# Mutating a nanobody against an IclR-ED domain-containing protein

The target is an IclR-ED domain-containing protein from Nocardioidaceae.

Target sequence: MHSPVGRRLPAYSTALGRAILAEHPADVREALVPDAIDPITTHTVTERDAVLAIIDKAADLGYAAESDESCIGVRCFGVALPFARPAIDGLSVAVPMSRLDGAREDFIIETLLSVKARLSMEFAHSVR

Starting nanobody, numbered sequentially along the chain: EVQLVESGGGLVQAGGSLRLSCVASGITISNDVLAWYRQPPGNERDWVATINGDKLYYADSVKGRFTVSRDNAKNTLYLQMNSLEPEDTATYYCWDQTNLIWGQGTLVTVSS

Folding the sequences together gives this model.
């Protein structure tokens, strides 16, 4: 999935892109985030080290999430898909924040991580 | 239609040189974070080099032998590969990391 419908957004500022970048080694991630980050919204994180820290956290968690950074009022979640190493694609969900609560957020995250884990097991068996 | 197209691969003897090109169409890559990856015979695609603004980054295995560059007027990313070794044999891919767009790859075979 190289672009959302109707618009291309920088990988390092989206949940999907951050999840994919998080599958790269930490030193490679530093190569992948520019010094100058153009805001998409007034909430977009534009400080390079802050973006790198968000990606580091995504690597620890196995998913990335962002609120308001790509679209005001929307929270996005993303996971990388395991069909290449390093990952080259992912899966994302975008939800209006007005329709989101803690239980729905937990369900979305658990579902994305379950899909990622299931596909990782199937991919490892087919290529090993 | 947006695409990246690699060219310049082929068969070369160890110690030789090749220059790979990655031409973008349907998108302007002049300000993007761009990278080269390679997939040796086997399963994993390895990072090779990145151009990010004025900064150039290289995998340890290619430092001093490979040079990444960009020609914005031609909307093209290059990889100059010198002192090639059999271990450099791989399909080489360009990646626009800003937009998550991959090229289709060009095969480099280095014979001893």
């Amino acid at each position: 999935m190289h672009s959302p419908v109707g618009r291309r957004l920088p990988a390092y500022s989206t949940a999907l892109g951050r999840a994919i970048l998080a599958e790269h080694p930490a030193d490679v991630r530093e190569a992948l985030v520019p010094d100058a980050i153009d805001p998409i919204t007034t909430h977009t994180v534009t400080e390079r080290d802050a973006v790198l820290a968000i990606i580091d956290k995504a690597a620890d968690l196995g998913y990335a999430a962002e609120s308001d950074e790509s679209c005001i009022g929307v929270r996005c979640f993303g996971v990388a898909l395991p069909f290449a190493r390093p990952a080259i694609d992912g899966l994302s969900v975008a939800v209006p924040m007005s329709r989101l609560d803690g239980a729905r957020e937990d369900f979305i995250i658990e579902t994305l991580l379950s899909v990622k884990a299931r596909l990782s097991m199937e991919f490892a068996h087919s290529v090993r | 239609e947006v695409q990246l197209v690699e060219s310049g691969g082929g068969l070369v003897q160890a110690g030789g040189s090749l220059r790979l090109s990655c031409v973008a169409s349907g998108i302007t890559i002049s300000n993007d974070v761009l990278a080269w990856y390679r997939q040796p015979p086997g399963n994993e695609r390895d990072w090779v080099a990145t151009i990010n603004g004025d900064k150039l980054y290289y995998a340890d295995s290619v430092k001093g032998r490979f040079t990444v560059s960009r020609d914005n007027a031609k909307n093209t990313l290059y990889l100059q590969m010198n002192s090639l070794e059999p271990e450099d044999t791989a399909t080489y891919y360009c990646w626009d990391q800003t937009n998550l767009i991959w090229g289709q790859g060009t095969l480099v075979t280095v014979s001893s």

All structures and binding outcomes described here come from computation rather than measurement.

## Round 1: p.Asn99Ser

With p.Asn99Ser in the binder's CDR3, the modelled interaction gets stronger than in the starting design. Asparagine only grazes the target's His2 and Arg8, and serine only grazes Arg8. Serine is shorter and still polar, but such faint contacts do not explain the gain. The mutation is carried forward.

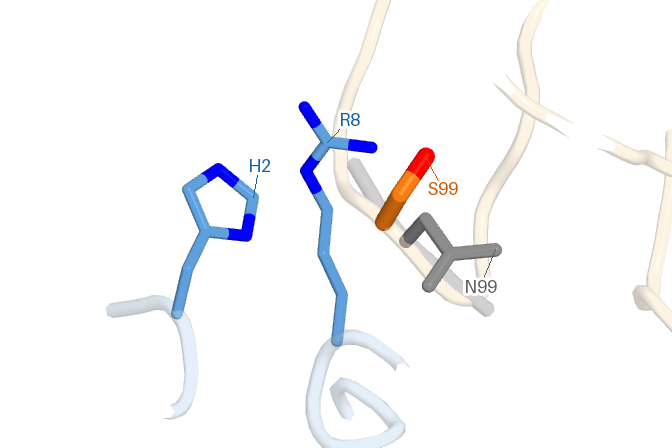
Close-up of p.Asn99Ser with target His2 and Arg8, showing the old side chain in gray, the new one in orange and target residues in blue. Dashes in these pictures mark polar contacts in a single prediction; the discussion ignores those that don't recur across predictions.

## Round 2: p.Tyr57Ile

The CDR2 mutation p.Tyr57Ile is predicted to strengthen binding over the best design so far. Both side chains rest against Ala31, in a target helix. A compact aliphatic group may suit alanine's small methyl surface better than an aromatic ring does, although the contact partner is unchanged. Ile57 is kept alongside Ser99.

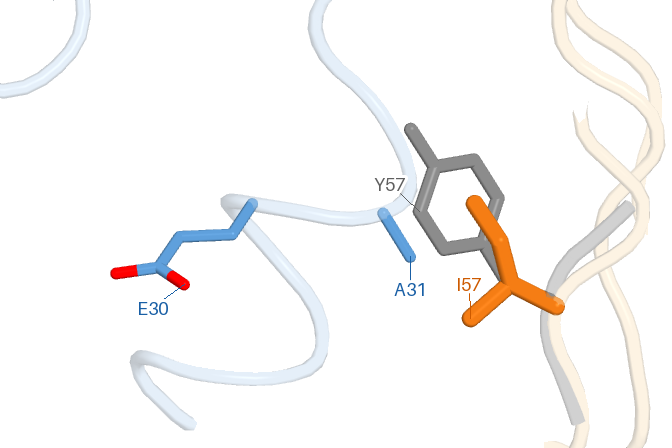
Close-up of p.Tyr57Ile with target Glu30 and Ala31.

## Round 3: p.Gln97Lys

Computed binding goes down sharply with p.Gln97Lys in CDR3. Glutamine lies against the target's Leu32 and hydrogen bonds to its backbone. The lysine variant has no reliable docked structure, so its contacts cannot be read. A plausible cause is the cost of placing a positive charge beside a nonpolar side chain. The binder keeps Gln97.

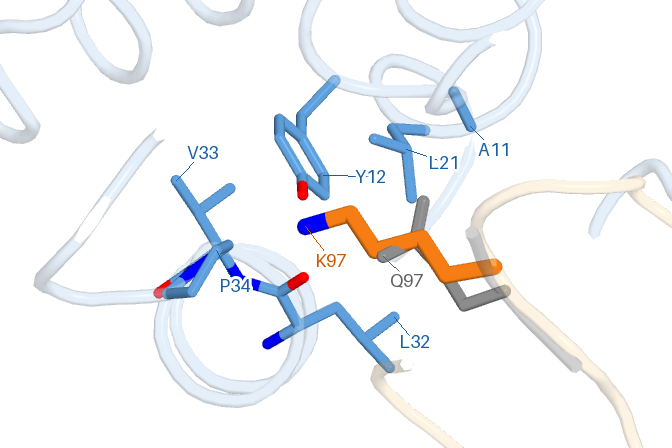
Close-up of p.Gln97Lys, overlaid on the earlier design's pose, with target Ala11, Tyr12, Leu21 and Leu32.

## Round 4: p.Leu100Met

The variant carrying p.Leu100Met in CDR3 comes out behind in the prediction. Leucine fits against a hydrophobic patch formed by target Ala11, Leu16 and Ile20. Methionine still touches Ala11 and Leu16 but exchanges Ile20 for Gly17. Both residues are nonpolar, which suggests that shape matters: branched leucine may fill the patch better than a flexible, linear chain. Leucine stays.

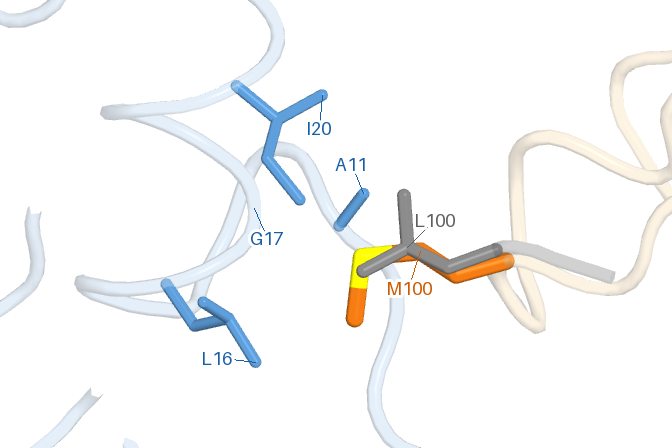
Close-up of p.Leu100Met with target Ala11, Leu16, Gly17 and Ile20.

## Round 5: p.Asp96Leu

In CDR3, p.Asp96Leu is expected to reduce affinity. Aspartate forms a salt bridge with the target's Arg8, whereas leucine finds no lasting partner. The binder's Trp95 also loses its packing against target His24, and Ser99 its packing against Arg8. Removing this carboxylate probably unsettles the surrounding loop, and the mutation is dropped.

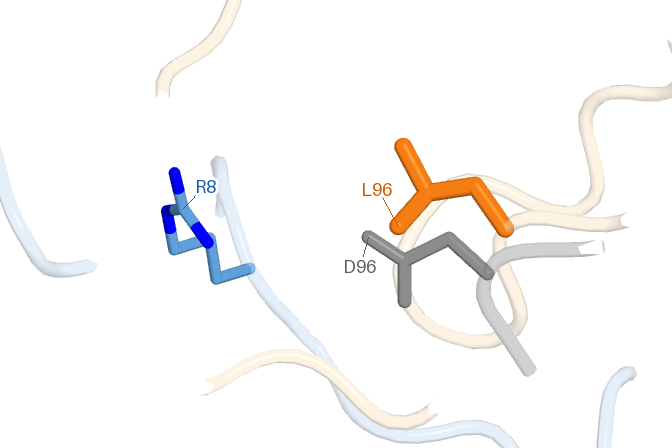
Close-up of p.Asp96Leu with target Arg8.

## Round 6: p.Asn52Tyr

With p.Asn52Tyr in CDR2, the modelled interaction gets much weaker. Asparagine hydrogen bonds to the backbone of target Ala31 and Val33 and lies against Pro34, where a helix gives way to a loop. The tyrosine variant cannot be placed on the target with confidence. Its ring may be too large for a site that fits a short amide. Asn52 is retained.

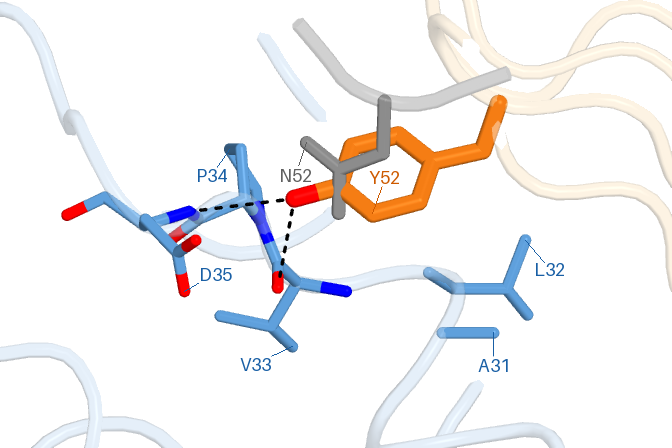
Close-up of p.Asn52Tyr with target residues Ala31 to Asp35.

## Round 7: p.Ser99Arg

The CDR3 mutation p.Ser99Arg is predicted to weaken binding greatly. In the best design so far, Ser99 touches the target's Arg8 and hydrogen bonds to it. No dependable binding geometry emerges with arginine. Repulsion between the two long, positively charged side chains is a likely reason, and serine remains.

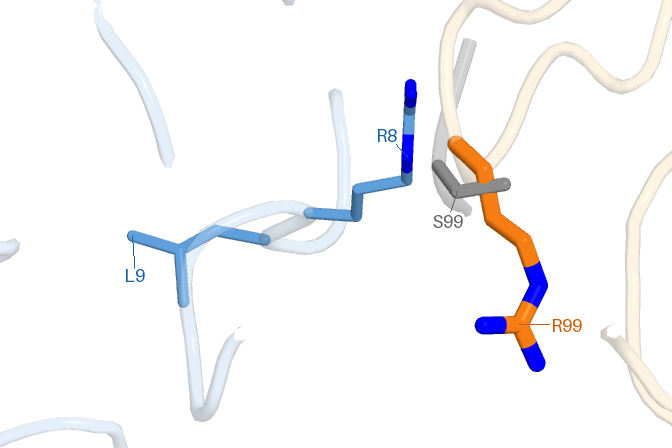
Close-up of p.Ser99Arg with target Arg8 and Leu9.

## Round 8: p.Thr98Ile

Computed binding goes down steeply when p.Thr98Ile is made in CDR3. Threonine sits against target Pro10, and its backbone hydrogen bonds to that of Ala11. Isoleucine contacts Arg8 and Pro10 but lacks the backbone bond. Replacing the hydroxyl with a larger hydrocarbon group may nudge the two main chains out of alignment. The mutation is discarded.

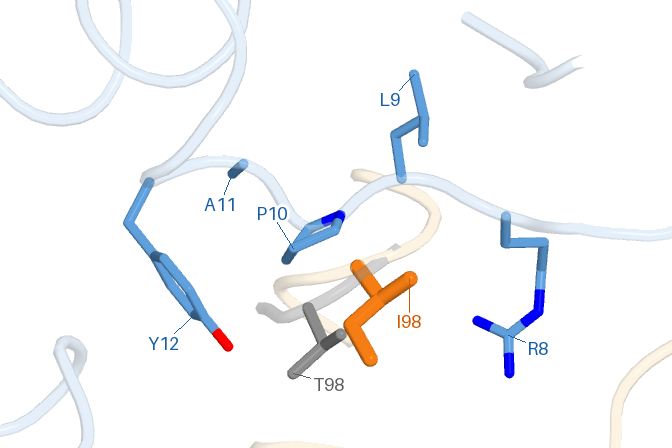
Close-up of p.Thr98Ile with target residues Arg8 to Tyr12.

## Round 9: p.Thr98Trp

At the same CDR3 position, p.Thr98Trp comes out far behind the best design so far in the prediction. Like isoleucine, tryptophan leans on target Arg8 and Pro10 and gives up the backbone bond to Ala11. In addition, the binder's Trp95 separates from target His24, and Leu100 from target Ile20. Together, these rounds suggest that nonpolar bulk here cannot make up for close backbone pairing. Thr98 stays.

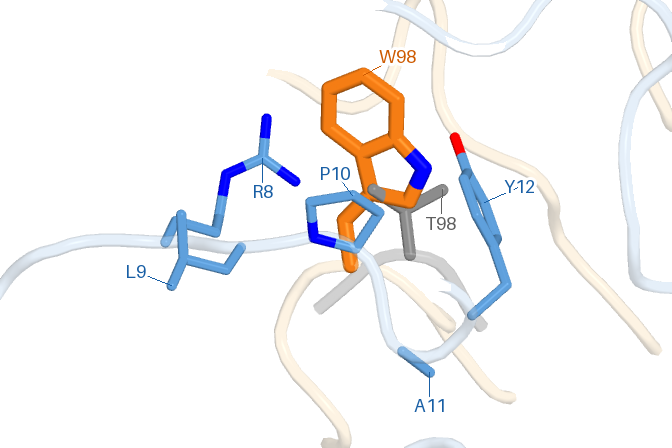
Close-up of p.Thr98Trp with target residues Arg8 to Tyr12.

## Round 10: p.Asn52Ile

A large reduction in affinity is expected from p.Asn52Ile in CDR2. Isoleucine touches target Leu32 and Pro34, but its side chain cannot reproduce asparagine's hydrogen bonds to the target backbone. The binder's Val33 and Gln97 stop packing against Leu32, and Trp95 leaves target His24, while Thr98 gains contact with target Arg8. A nonpolar branch at this site appears to disturb the wider fit, and it is not adopted.

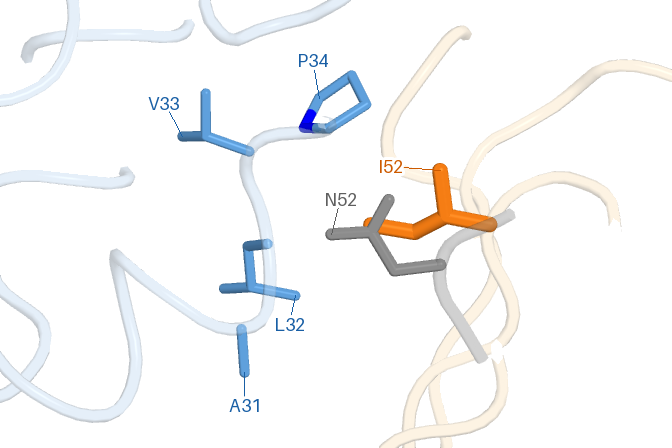
Close-up of p.Asn52Ile with target residues Ala31 to Pro34.

## Round 11: p.Asp96Glu

The modelled interaction gets far weaker with p.Asp96Glu in CDR3. Glutamate preserves the charge, yet it loses the salt bridge to target Arg8 and makes no steady contact of its own. The binder's Asp32 loses its bridge to Arg8 too. Although Thr98 now touches that arginine, Trp95 and Gln97 no longer pack against target His24 and Leu32, respectively.

Charge alone is therefore insufficient: the extra methylene probably puts the carboxylate in the wrong place. Aspartate is kept.

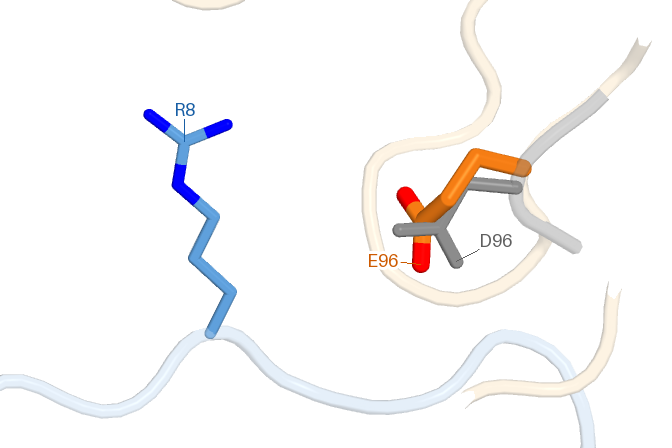
Close-up of p.Asp96Glu with target Arg8.

## Round 12: p.Lys55Pro

Introducing p.Lys55Pro into CDR2 is predicted to weaken binding substantially. Lysine forms a salt bridge with Asp35 in a target loop, while proline has no persistent target contact. Proline also restricts the backbone, so the loss may reflect the missing charge, an altered CDR2 shape, or both. Lys55 remains.

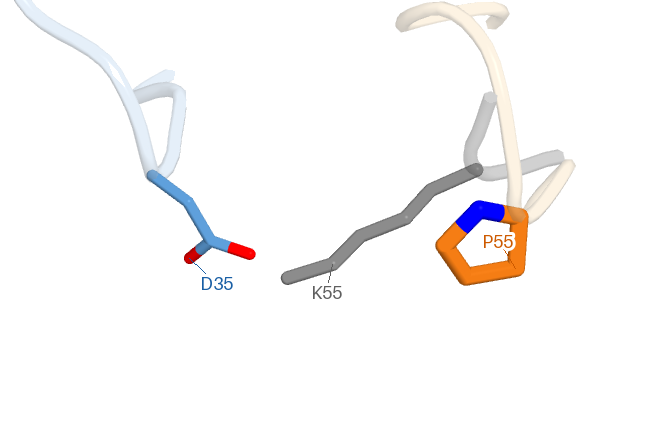
Close-up of p.Lys55Pro with target Asp35.

## Round 13: p.Asp32Asn

With p.Asp32Asn in CDR1, computed binding goes down. The neutral amide is about the size of the carboxylate it replaces, but it loses the salt bridge to target Arg8 and holds no other contact. The bridge from the binder's Asp96 disappears as well. This mirrors round 11 and suggests that the two aspartates cooperate in positioning the arginine. The mutation is set aside.

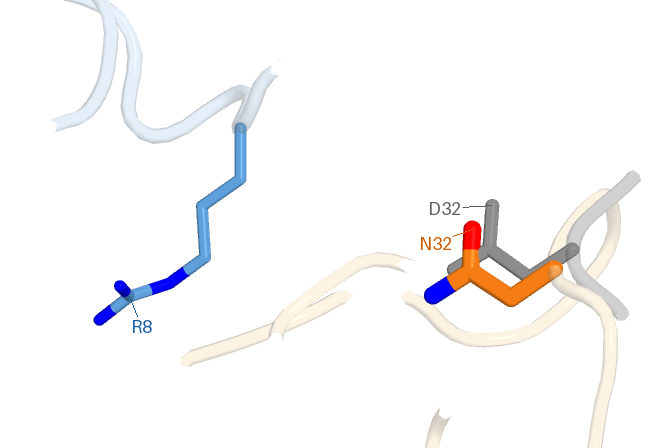
Close-up of p.Asp32Asn with target Arg8.

## Round 14: p.Asn52Ser

The CDR2 variant p.Asn52Ser comes out a long way behind in the prediction. Serine keeps the hydrogen bond to the backbone of target Ala31 but loses the bond to target Val33 and the contact with Pro34. The nanobody shifts: its Tyr37 gains contact with target Pro86, its Trp47 leaves Ala31, and its Asp32 and Asp96 both release target Arg8.

With tyrosine, isoleucine and serine all faring poorly, this site seems to need asparagine's combination of size and polarity. Asn52 stays.

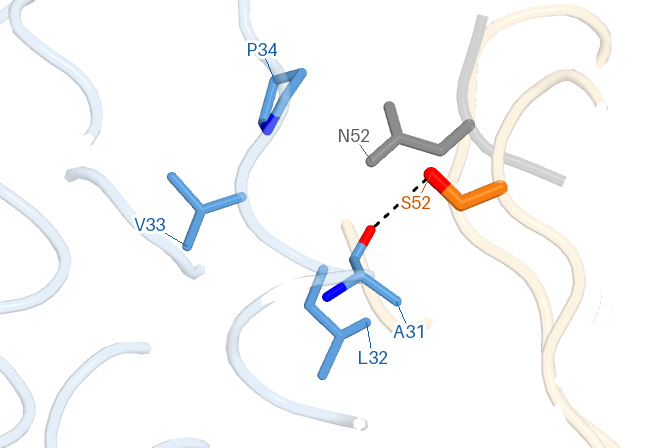
Close-up of p.Asn52Ser with target residues Ala31 to Pro34.

## Round 15: p.Gln97Leu

In CDR3, p.Gln97Leu is expected to enhance affinity greatly. Leucine gives up glutamine's hydrogen bond to the backbone of target Leu32 but still packs against that residue. It also reaches target Ala11, through both packing and a bond between the main chains. Set beside the lysine result, this suggests a site that prefers a nonpolar side chain.

The surrounding interface rearranges. The binder's Val33 moves from target Leu32 to Tyr12, Thr98 pairs its backbone with that of target Leu9, and Thr50 takes over from Asn52 in bonding to the backbone of target Ala31. The salt bridge between binder Asp96 and target Arg8 is lost, so a contact that seems important in one arrangement can be dispensable in another. Leu97 is carried forward.

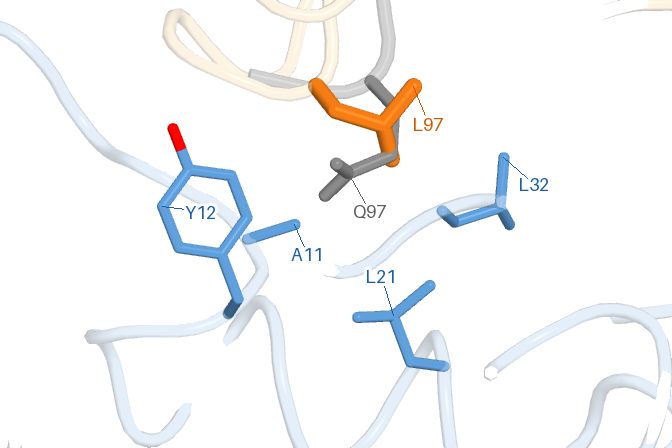
Close-up of p.Gln97Leu with target Ala11, Tyr12, Leu21 and Leu32.

## Round 16: p.Ser99His

Computed binding is essentially unchanged by p.Ser99His in CDR3. Histidine lies against target Arg8 instead of hydrogen bonding to it. The binder's Val33 and Thr50 gain contact with target Leu32, and the bond to the backbone of target Ala31 passes from Thr50 back to Asn52. The binder's Asp32 loses its bridge to Arg8, and Thr98 its backbone bond to target Leu9. These gains and losses apparently balance, and Ser99 is retained.

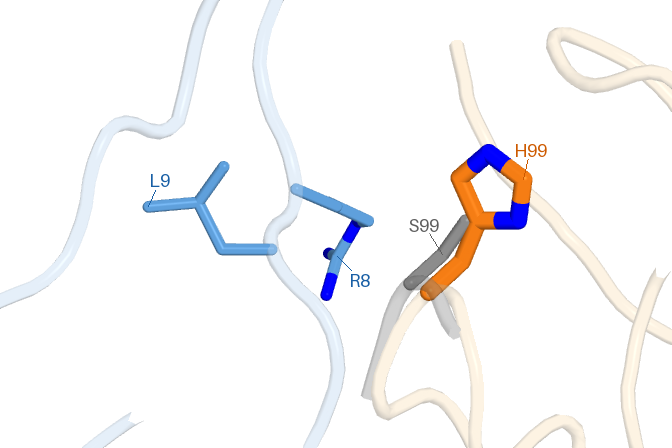
Close-up of p.Ser99His with target Arg8 and Leu9.

## The final design: p.Tyr57Ile + p.Gln97Leu + p.Asn99Ser

The best design overall is the one from round 15. It is predicted to bind far more strongly than the starting nanobody, with a confidently modelled interface.

Final sequence: EVQLVESGGGLVQAGGSLRLSCVASGITISNDVLAWYRQPPGNERDWVATINGDKLIYADSVKGRFTVSRDNAKNTLYLQMNSLEPEDTATYYCWDLTSLIWGQGTLVTVSS

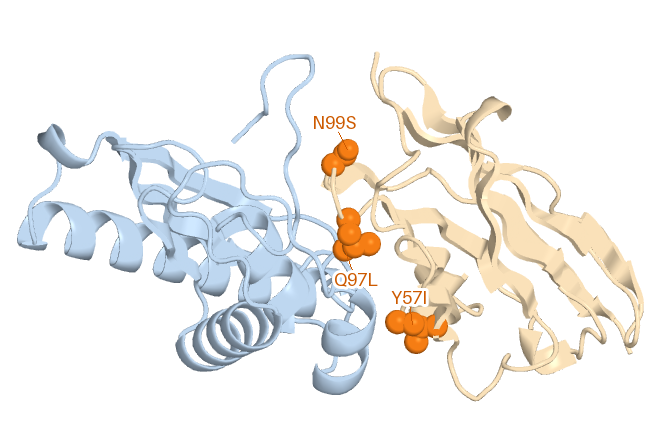
The whole final complex, with the target in pale blue, the binder in pale orange and side chains that differ from the start as orange spheres.

## What this target wants from a binder

The predictions favor a hydrophobic center built from CDR3. Binder Leu97 spans target Ala11 and Leu32, Leu100 covers the patch around target Leu16 and Ile20, and Trp95 rests on target Ile20, Leu21 and His24. Between the leucines, small, polar Thr98 pairs with the backbone of target Leu9 and hydrogen bonds to Tyr12.

Around this center, they favor complementary charge and close fit. Binder Asp32 and Ser99 engage target Arg8, although histidine does about as well at 99. Aspartate is the preferred residue tested at 96, even though its bridge is absent from the final model. In CDR2, the choices are Asn52 against target Pro34, positively charged Lys55 opposite Asp35, and aliphatic Ile57 on Ala31.

The binder's framework also contributes, with Tyr37 on target His24, Glu44 and Arg45 at Arg85, Trp47 on Val28 and Ala31, and Trp102 on Ile88. These positions are untested, as is Trp95.

The predictions argue against positive charge at binder positions 97 and 99, nonpolar bulk at 98, proline at 55, and tyrosine, isoleucine or serine at 52. Even conservative exchanges, such as asparagine at 32, glutamate at 96 and methionine at 100, are expected to reduce affinity.